Nanobody design against the ribonuclease VapC from Brevundimonas

Target sequence: MIVTDASALVAILLEEDEATVFAEVLADHNALLSPVGYWEACVRMRNIYGDEGVRRLDLLLQSSGVRMEPITASTTRLASEAERRFGKRTSARLNLGDCFAYALAHERSAPLLYKGDDFSETDVVSAL

Starting nanobody (VHH) sequence: EVQLVESGGGLVQAGGSLRLSCVASGITDSKRVMAWYRQPPGNERDWVATIGRRRTKYADSVKGRFTVSRDNAKNTLYLQMNSLEPEDTATYYCWDYLSDIWGQGTLVTVSS

Co-folded model of the target and the binder:
């Protein structure tokens, strides 16, 4: 079981250097996605490719079997704590989507698939 | 460049079996993530199955009836379809994850 961040999904769809590895990890694991991560990925893909970008995102999620997990009160409290510890006022500078990706990963005791080092100052385990 | 050619479609009676092939060219990684989709007449494309490096995944509607496999030496993806139902009637496409390249499709018609 892993959680994927929007950054990994966008990296696949933009065919960035990490795309092959990220696609393999998604195909080989049961993956979860926060609804905030989905929304963020949609916005980024629509800005780049319009509605076609969102259709490609939906194809990727469908074929990877990614489940979108509802946000609960518990998830929200974990995301609020993530913002206090790692948010924009800190050196980690996690944004809203990052905090919810962190919260879901923490709630499920699951590694997180993400691009770059955005979560490197957190205690989250990388899915790589 | 990547090209995908599906074959093996045809008319089959309900309860029958059919094996589809998708020959890929222009791919250097024979274990690339690939998928099967289908488009029933008058409907949108629906996901069927995915083959990753280490595991396969199936839509609930086909689990236990369809099997995806590949022959890495031939760069060919297969879809074995058993216990076919009229609802399986569709044009079947293979899809390359990374390039977003589709084949032209092969028609499967399941008659009662």
């Amino acid at each position: 079981m892993i959680v994927t961040d929007a950054s990994a999904l966008v990296a696949i769809l933009l065919e960035e250097d990490e795309a092959t590895v990220f696609a393999e990890v998604l195909a080989d694991h049961n993956a979860l996605l926060s609804p905030v991560g989905y929304w963020e990925a949609c916005v980024r893909m629509r800005n780049i490719y319009g509605d076609e970008g969102v259709r490609r995102l939906d194809l990727l999620l469908q074929s990877s079997g990614v489940r979108m997990e509802p946000i609960t009160a518990s998830t929200t409290r974990l995301a609020s704590e993530a913002e206090r510890r790692f948010g924009k006022r800190t050196s980690a500078r996690l944004n809203l989507g990052d905090c919810f990706a962190y919260a879901l990963a923490h709630e499920r005791s699951a590694p997180l698939l993400y691009k770059g080092d955005d979560f490197s100052e957190t205690d989250v385990v990388s899915a790589l | 460049e990547v090209q995908l050619v599906e074959s093996g479609g045809g008319l089959v009676q309900a309860g029958g079996s059919l094996r589809l092939s998708c020959v890929a060219s222009g791919i250097t990684d024979s274990k690339r993530v690939m998928a099967w989709y289908r488009q029933p007449p008058g409907n949108e494309r629906d996901w069927v199955a995915t083959i990753g490096r280490r595991r396969t995944k199936y839509a609930d509607s086909v689990k236990g009836r369809f099997t995806v496999s590949r022959d890495n030496a031939k760069n060919t993806l297969y879809l074995q379809m058993n216990s076919l139902e009229p609802e399986d009637t569709a044009t079947y496409y293979c899809w390359d994850y990374l390039s977003d390249i589709w084949g032209q499709g092969t028609l499967v018609t399941v008659s009662s």

The site is mostly helical. One stretch of the target runs from Ala19 to Asp28, including the acidic Glu24, and leads into a loop at His29 and Asn30. Another presents Arg56, Leu59, Leu60, Gln62, Ser63 and Ser64. The starting nanobody meets the first mainly through CDR1 and CDR2, and the second mainly through CDR3 and its framework. Numbering is sequential along each chain, with no antibody scheme applied.

Every structure and effect described here comes from comparing computer predictions, and none has been measured.

1. R54Q with S99D ranks lower than the starting design, which is kept. In CDR2, Gln54 preserves the backbone hydrogen bond and packing with the target's Asp28 but gives up the salt bridge. In CDR3, Asp99 puts a negative charge near the target's Glu15, which serine only grazed. Repulsion there is a plausible cost, though the two changes cannot be separated.

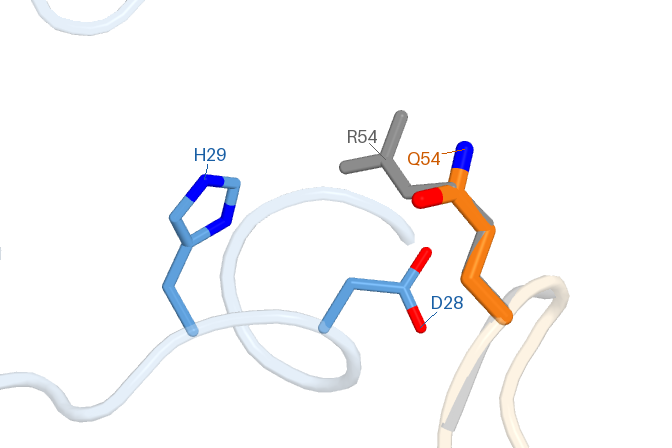
R54Q beside the target's Asp28 and His29, with the old side chain in gray, the new one in orange and target residues in blue. Throughout, dashed lines are the polar contacts of just the one model drawn; a bond that most other predictions lack is treated as absent in the text.

2. V33P with D100N outperforms the starting design in silico and becomes the best design so far. Pro33 in CDR1 keeps valine's contacts with the target's Glu24 and Ala27 and adds Ala23, which the binder's Tyr97 releases. Asn100 in CDR3 still lies against the target's Arg56, losing a salt bridge there but also removing a like charge near the target's Glu52. Either broader packing or relief of repulsion could explain the gain.

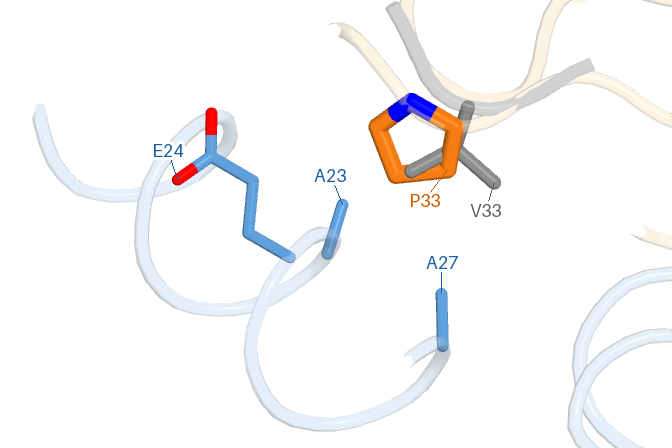
V33P with the target's Ala23, Glu24 and Ala27.

3. T50H with R54P is predicted to be very harmful and is dropped. The variant has no reliable docked position. Thr50 in CDR2 had hydrogen-bonded to the backbone of the target's Ser63, and Arg54 had used its own backbone to bond to the target's Asp28. Histidine may be too bulky, or proline may distort the loop.

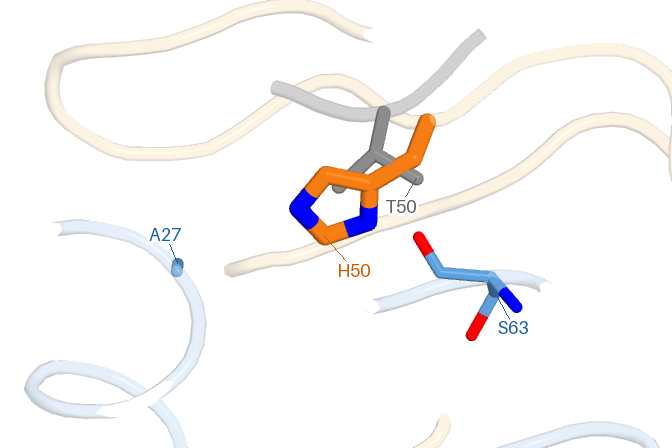
T50H with the target's Ala27 and Ser63.

4. P33A with L98Y ranks far lower and is set aside. Ala33 only brushes the target's Ala27, where proline covered three residues. In CDR3, Tyr98 gains a hydrogen bond to the target's Glu24 and stays on Thr20, but leaves Ala19. Several contacts appear elsewhere, yet they apparently cannot make up for thinner nonpolar packing on this helix.

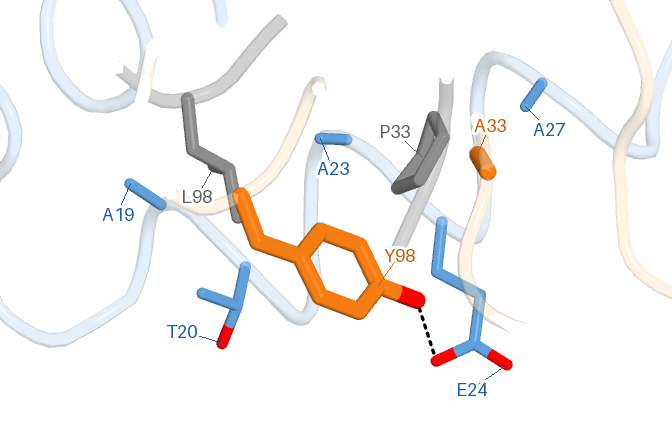
L98Y and P33A with the target's Ala19, Thr20, Ala23, Glu24 and Ala27.

5. P33I with Y97D underperforms badly in silico and is not kept. The model cannot place this variant with confidence. Tyr97 in CDR3 had rested on the target's Leu60 and Ser63 and hydrogen-bonded to Ser63 and Ser64. Burying a charged aspartate beside leucine would probably be costly, although isoleucine replacing Pro33 may also contribute.

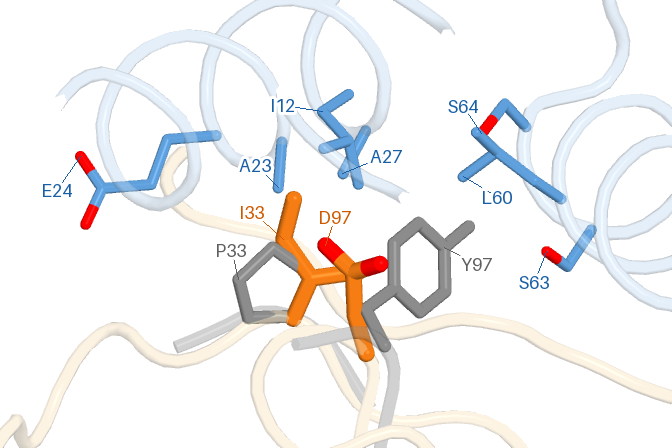
Y97D and P33I, laid onto the earlier design's pose, with the target's Ile12, Ala23, Glu24, Ala27, Leu60, Ser63 and Ser64.

6. With L98F and S99R, predicted binding is weaker, so variant 2 remains the best design so far. Phe98 extends leucine's contacts from the target's Ala19 and Thr20 to Ile12, Glu15 and Ala23. Arg99 forms a salt bridge with the same Glu15. These contacts look favorable and do not explain the decline.

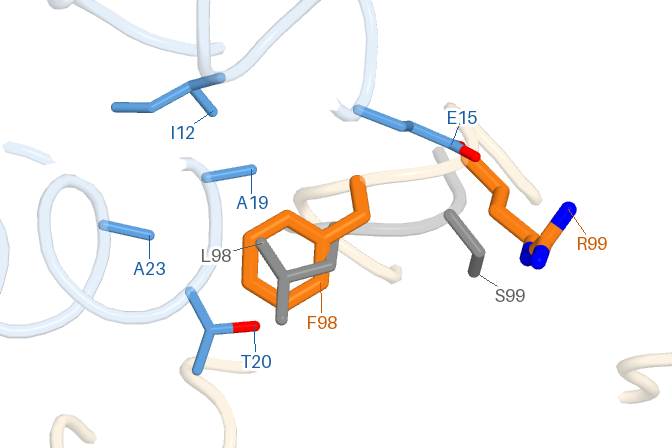
L98F and S99R with the target's Ile12, Glu15, Ala19, Thr20 and Ala23.

7. K31G with Y97L is predicted to be helpful, and both changes are carried forward. Lys31 in CDR1 had no consistent contact, and glycine just skims the target's Glu24. Leu97 gives up tyrosine's hydrogen bonds to the target's Ser63 and Ser64, keeps the packing on Leu60, and makes a backbone hydrogen bond to Arg56 that does not persist in later models. Leucine may suit this partly nonpolar patch better, or glycine may let CDR1 settle.

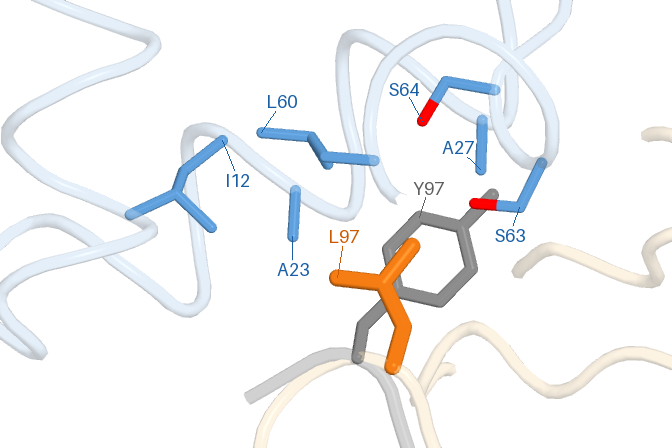
Y97L with the target's Ile12, Ala23, Ala27, Leu60, Ser63 and Ser64.

8. D29S with R54Y ranks higher and takes over as the best design so far. Ser29 in CDR1 makes no lasting contact, but it removes a negative charge that sat near the target's Glu24. Tyr54 retains the backbone hydrogen bond and packing with the target's Asp28, without arginine's salt bridge. That bridge therefore seems dispensable, and reduced repulsion may account for some of the gain.

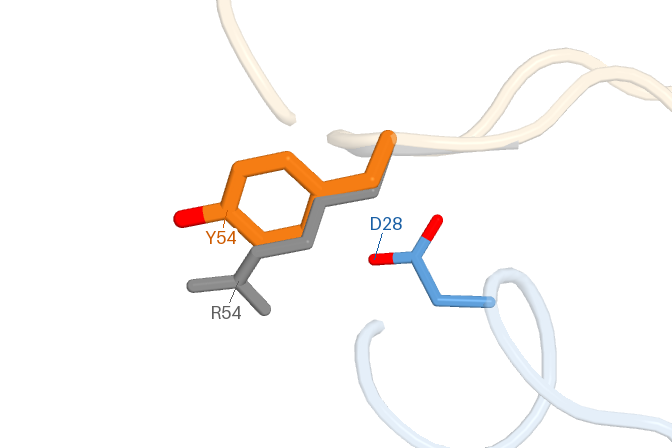
R54Y beside the target's Asp28.

9. G52N with L98V is predicted to destabilize the complex greatly and is discarded. In CDR2, Asn52 hydrogen-bonds to the target's Asp28 and the backbone of Glu24, in a spot where glycine hardly made contact. Meanwhile, the binder's Arg53 loses both its salt bridge to that Glu24 and its backbone bond to Asp28, which suggests crowding. The shorter Val98 keeps the target's Thr20 but no longer reaches Ala19 or Ala23.

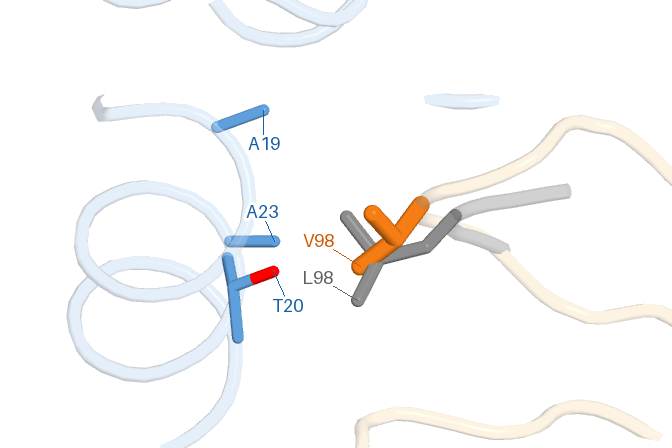
L98V with the target's Ala19, Thr20 and Ala23.

10. G52N with L97Y also ranks far lower, leaving variant 8 in place. No dependable binding arrangement emerges. Leu97 had packed against the target's Leu60, but earlier designs accommodated tyrosine there. Suspicion thus falls more on adding a side chain at the binder's Gly52, close to the target's Ala27 and Asp28, though that change is never tested alone.

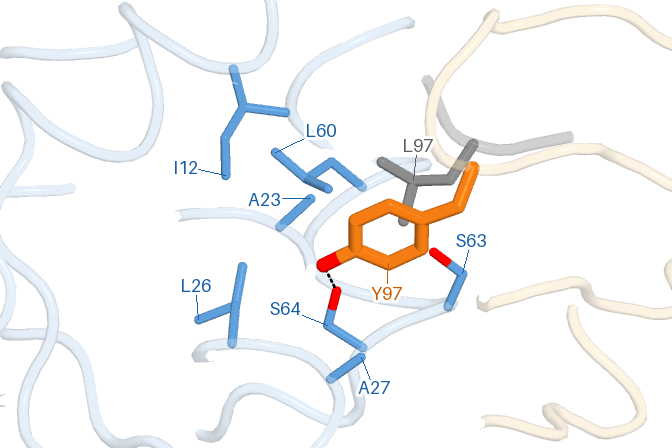
L97Y with the target's Ile12, Ala23, Leu26, Ala27, Leu60, Ser63 and Ser64.

11. P33A with Y54R gives much weaker predicted binding and is not adopted. Arg54 makes the same contacts with the target's Asp28 as tyrosine did. Ala33 loses the target's Glu24 and only grazes Ala23 and Ala27. As in variant 4, alanine seems too small to fill the space that proline occupies.

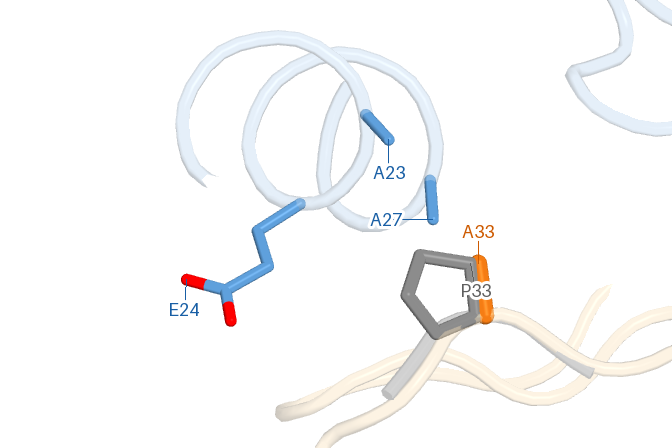
P33A with the target's Ala23, Glu24 and Ala27.

12. R55K with N100S underperforms in silico and is dropped. Lys55 in CDR2 reproduces arginine's contacts, including the backbone bond to the target's Asp28 and the hydrogen bond to Asn30. Ser100 scarcely reaches the target's Arg56, against which asparagine packed. That is the visible loss, although a subtler cost from lysine remains possible.

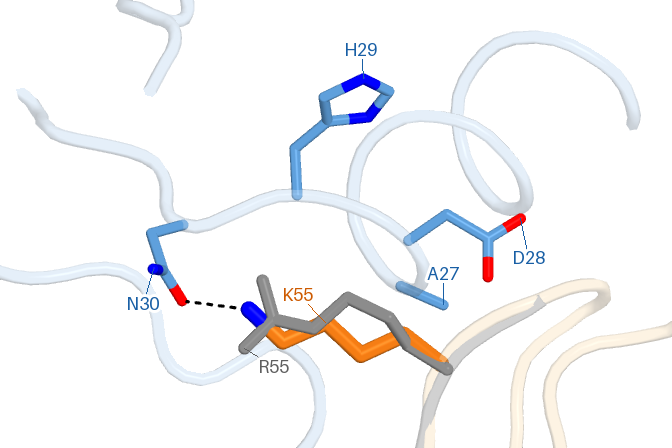
R55K with the target's Ala27, Asp28, His29 and Asn30.

13. Y54F with L97V is predicted to be harmless, ranking about level with variant 8, which stays. Phe54 meets the target's Asp28 just as tyrosine did, so the hydroxyl appears unnecessary. Val97 touches the target's Leu60 and Ser63 only lightly. Unless the changes offset each other, both positions have some latitude.

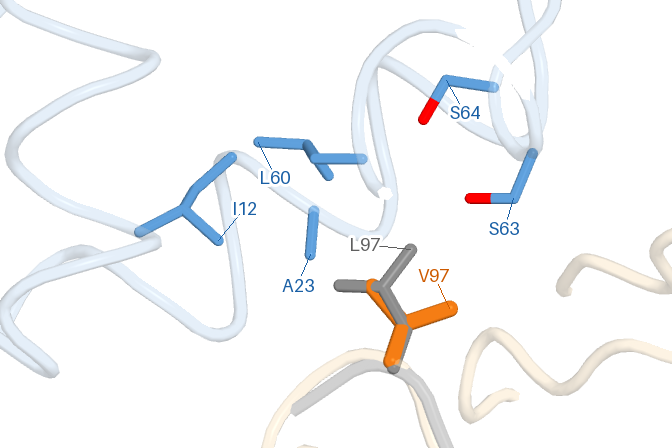
L97V with the target's Ile12, Ala23, Leu60, Ser63 and Ser64.

14. K57P with N100L is predicted to be strongly harmful and is set aside. Lys57 in CDR2 had hydrogen-bonded to the backbone of the target's Leu26, Ala27, His29 and Ser64, a cluster at two helix ends well suited to a positive amine. Proline offers no donor and loses them all, the likeliest cause. Leu100 keeps the target's Arg56 and adds Leu13, while the binder's Leu97 shifts from the target's Leu60 to Ser63.

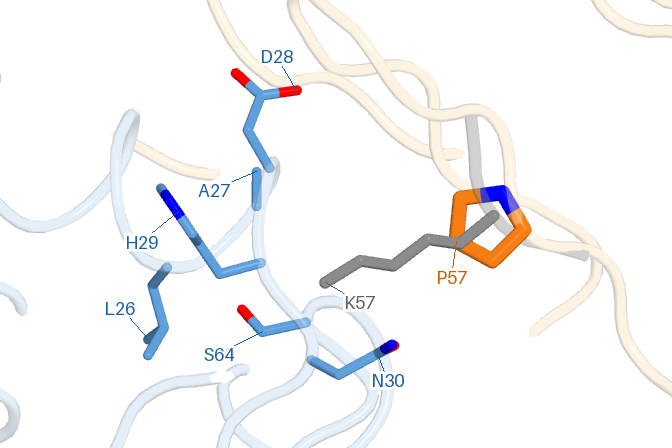
K57P with the target's Leu26, Ala27, Asp28, His29, Asn30 and Ser64.

15. P33N with Y54L ranks much lower and is not retained. Asn33 trades proline's packing for a hydrogen bond to the backbone of the target's Ala23. Leu54 maintains its contacts with the target's Asp28, but the binder's Arg53 and Arg55 lose their backbone bonds to it, even as Arg53 gains a salt bridge there. A polar residue at position 33 may fit the helix poorly and displace CDR2.

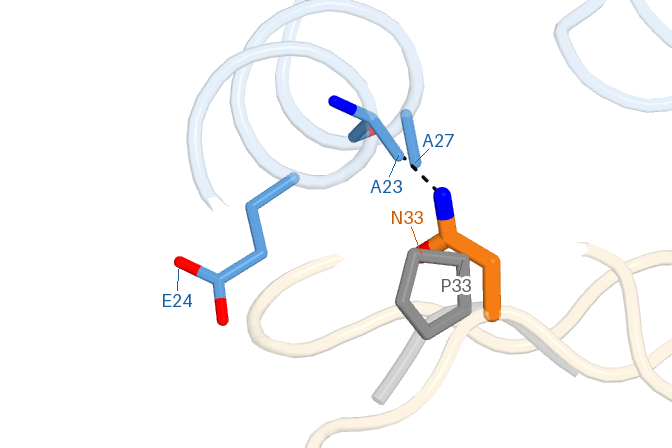
P33N with the target's Ala23, Glu24 and Ala27.

16. W95H with L98W is predicted to destabilize the complex severely and is discarded. Trp95 in CDR3 had covered the target's Leu59 and Ser63, whereas the smaller, more polar histidine makes no stable contact. Trp98 hydrogen-bonds to the backbone of the target's Thr20 and reaches Glu24, but leaves Ala19 and Ala23. The binder's Leu97 and Asn100 also lose their packing, suggesting that much of CDR3 is unseated.

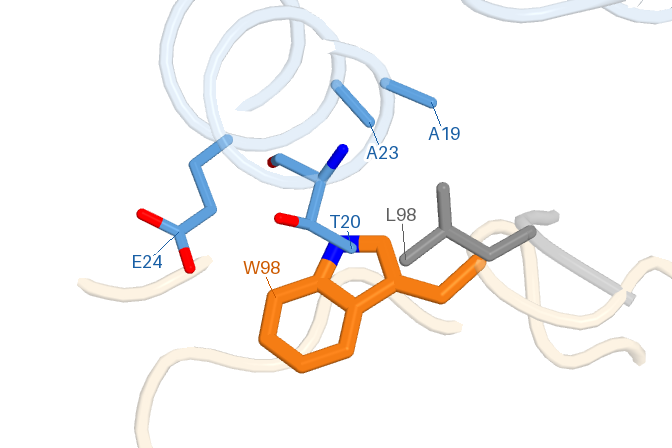
L98W with the target's Ala19, Thr20, Ala23 and Glu24.

The best design overall is variant 8, carrying D29S, K31G, V33P, R54Y, Y97L and D100N. It ranks far above the starting design, and its interface is predicted with confidence.

Final sequence: EVQLVESGGGLVQAGGSLRLSCVASGITSSGRPMAWYRQPPGNERDWVATIGRYRTKYADSVKGRFTVSRDNAKNTLYLQMNSLEPEDTATYYCWDLLSNIWGQGTLVTVSS

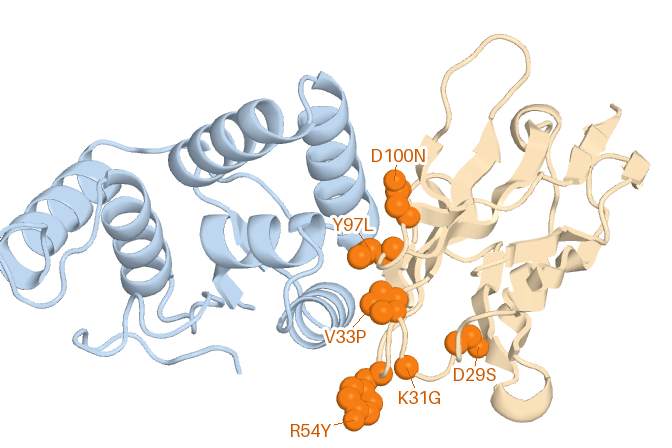
The whole final complex, with the target in pale blue, the binder in pale orange and side chains that differ from the start as orange spheres.

The predictions favor close nonpolar packing on this target's helices. The binder's Pro33 and Leu98 cover the target's Ala19 to Ala27, and Trp95 lies on Leu59, supported by framework Tyr37, Trp47 and Trp102 around the target's Leu59 to Ser63. A leucine or valine at binder position 97 suits the target's Leu60, and a neutral asparagine at 100 suits its Arg56.

They also favor an intact polar network in CDR2. Binder positions 53 to 55 bond through their backbone to the target's Asp28, with an aromatic residue acceptable at 54. The binder's Arg53 pairs with the target's Glu24, while Thr50 and Lys57 bond to the target's backbone. Since the changes come in pairs, individual preferences remain inferences. On that basis, the predictions argue against acidic side chains near the target's glutamates, a side chain at binder position 52, proline at 54 or 57, and trading well-fitted nonpolar contacts for extra hydrogen bonds.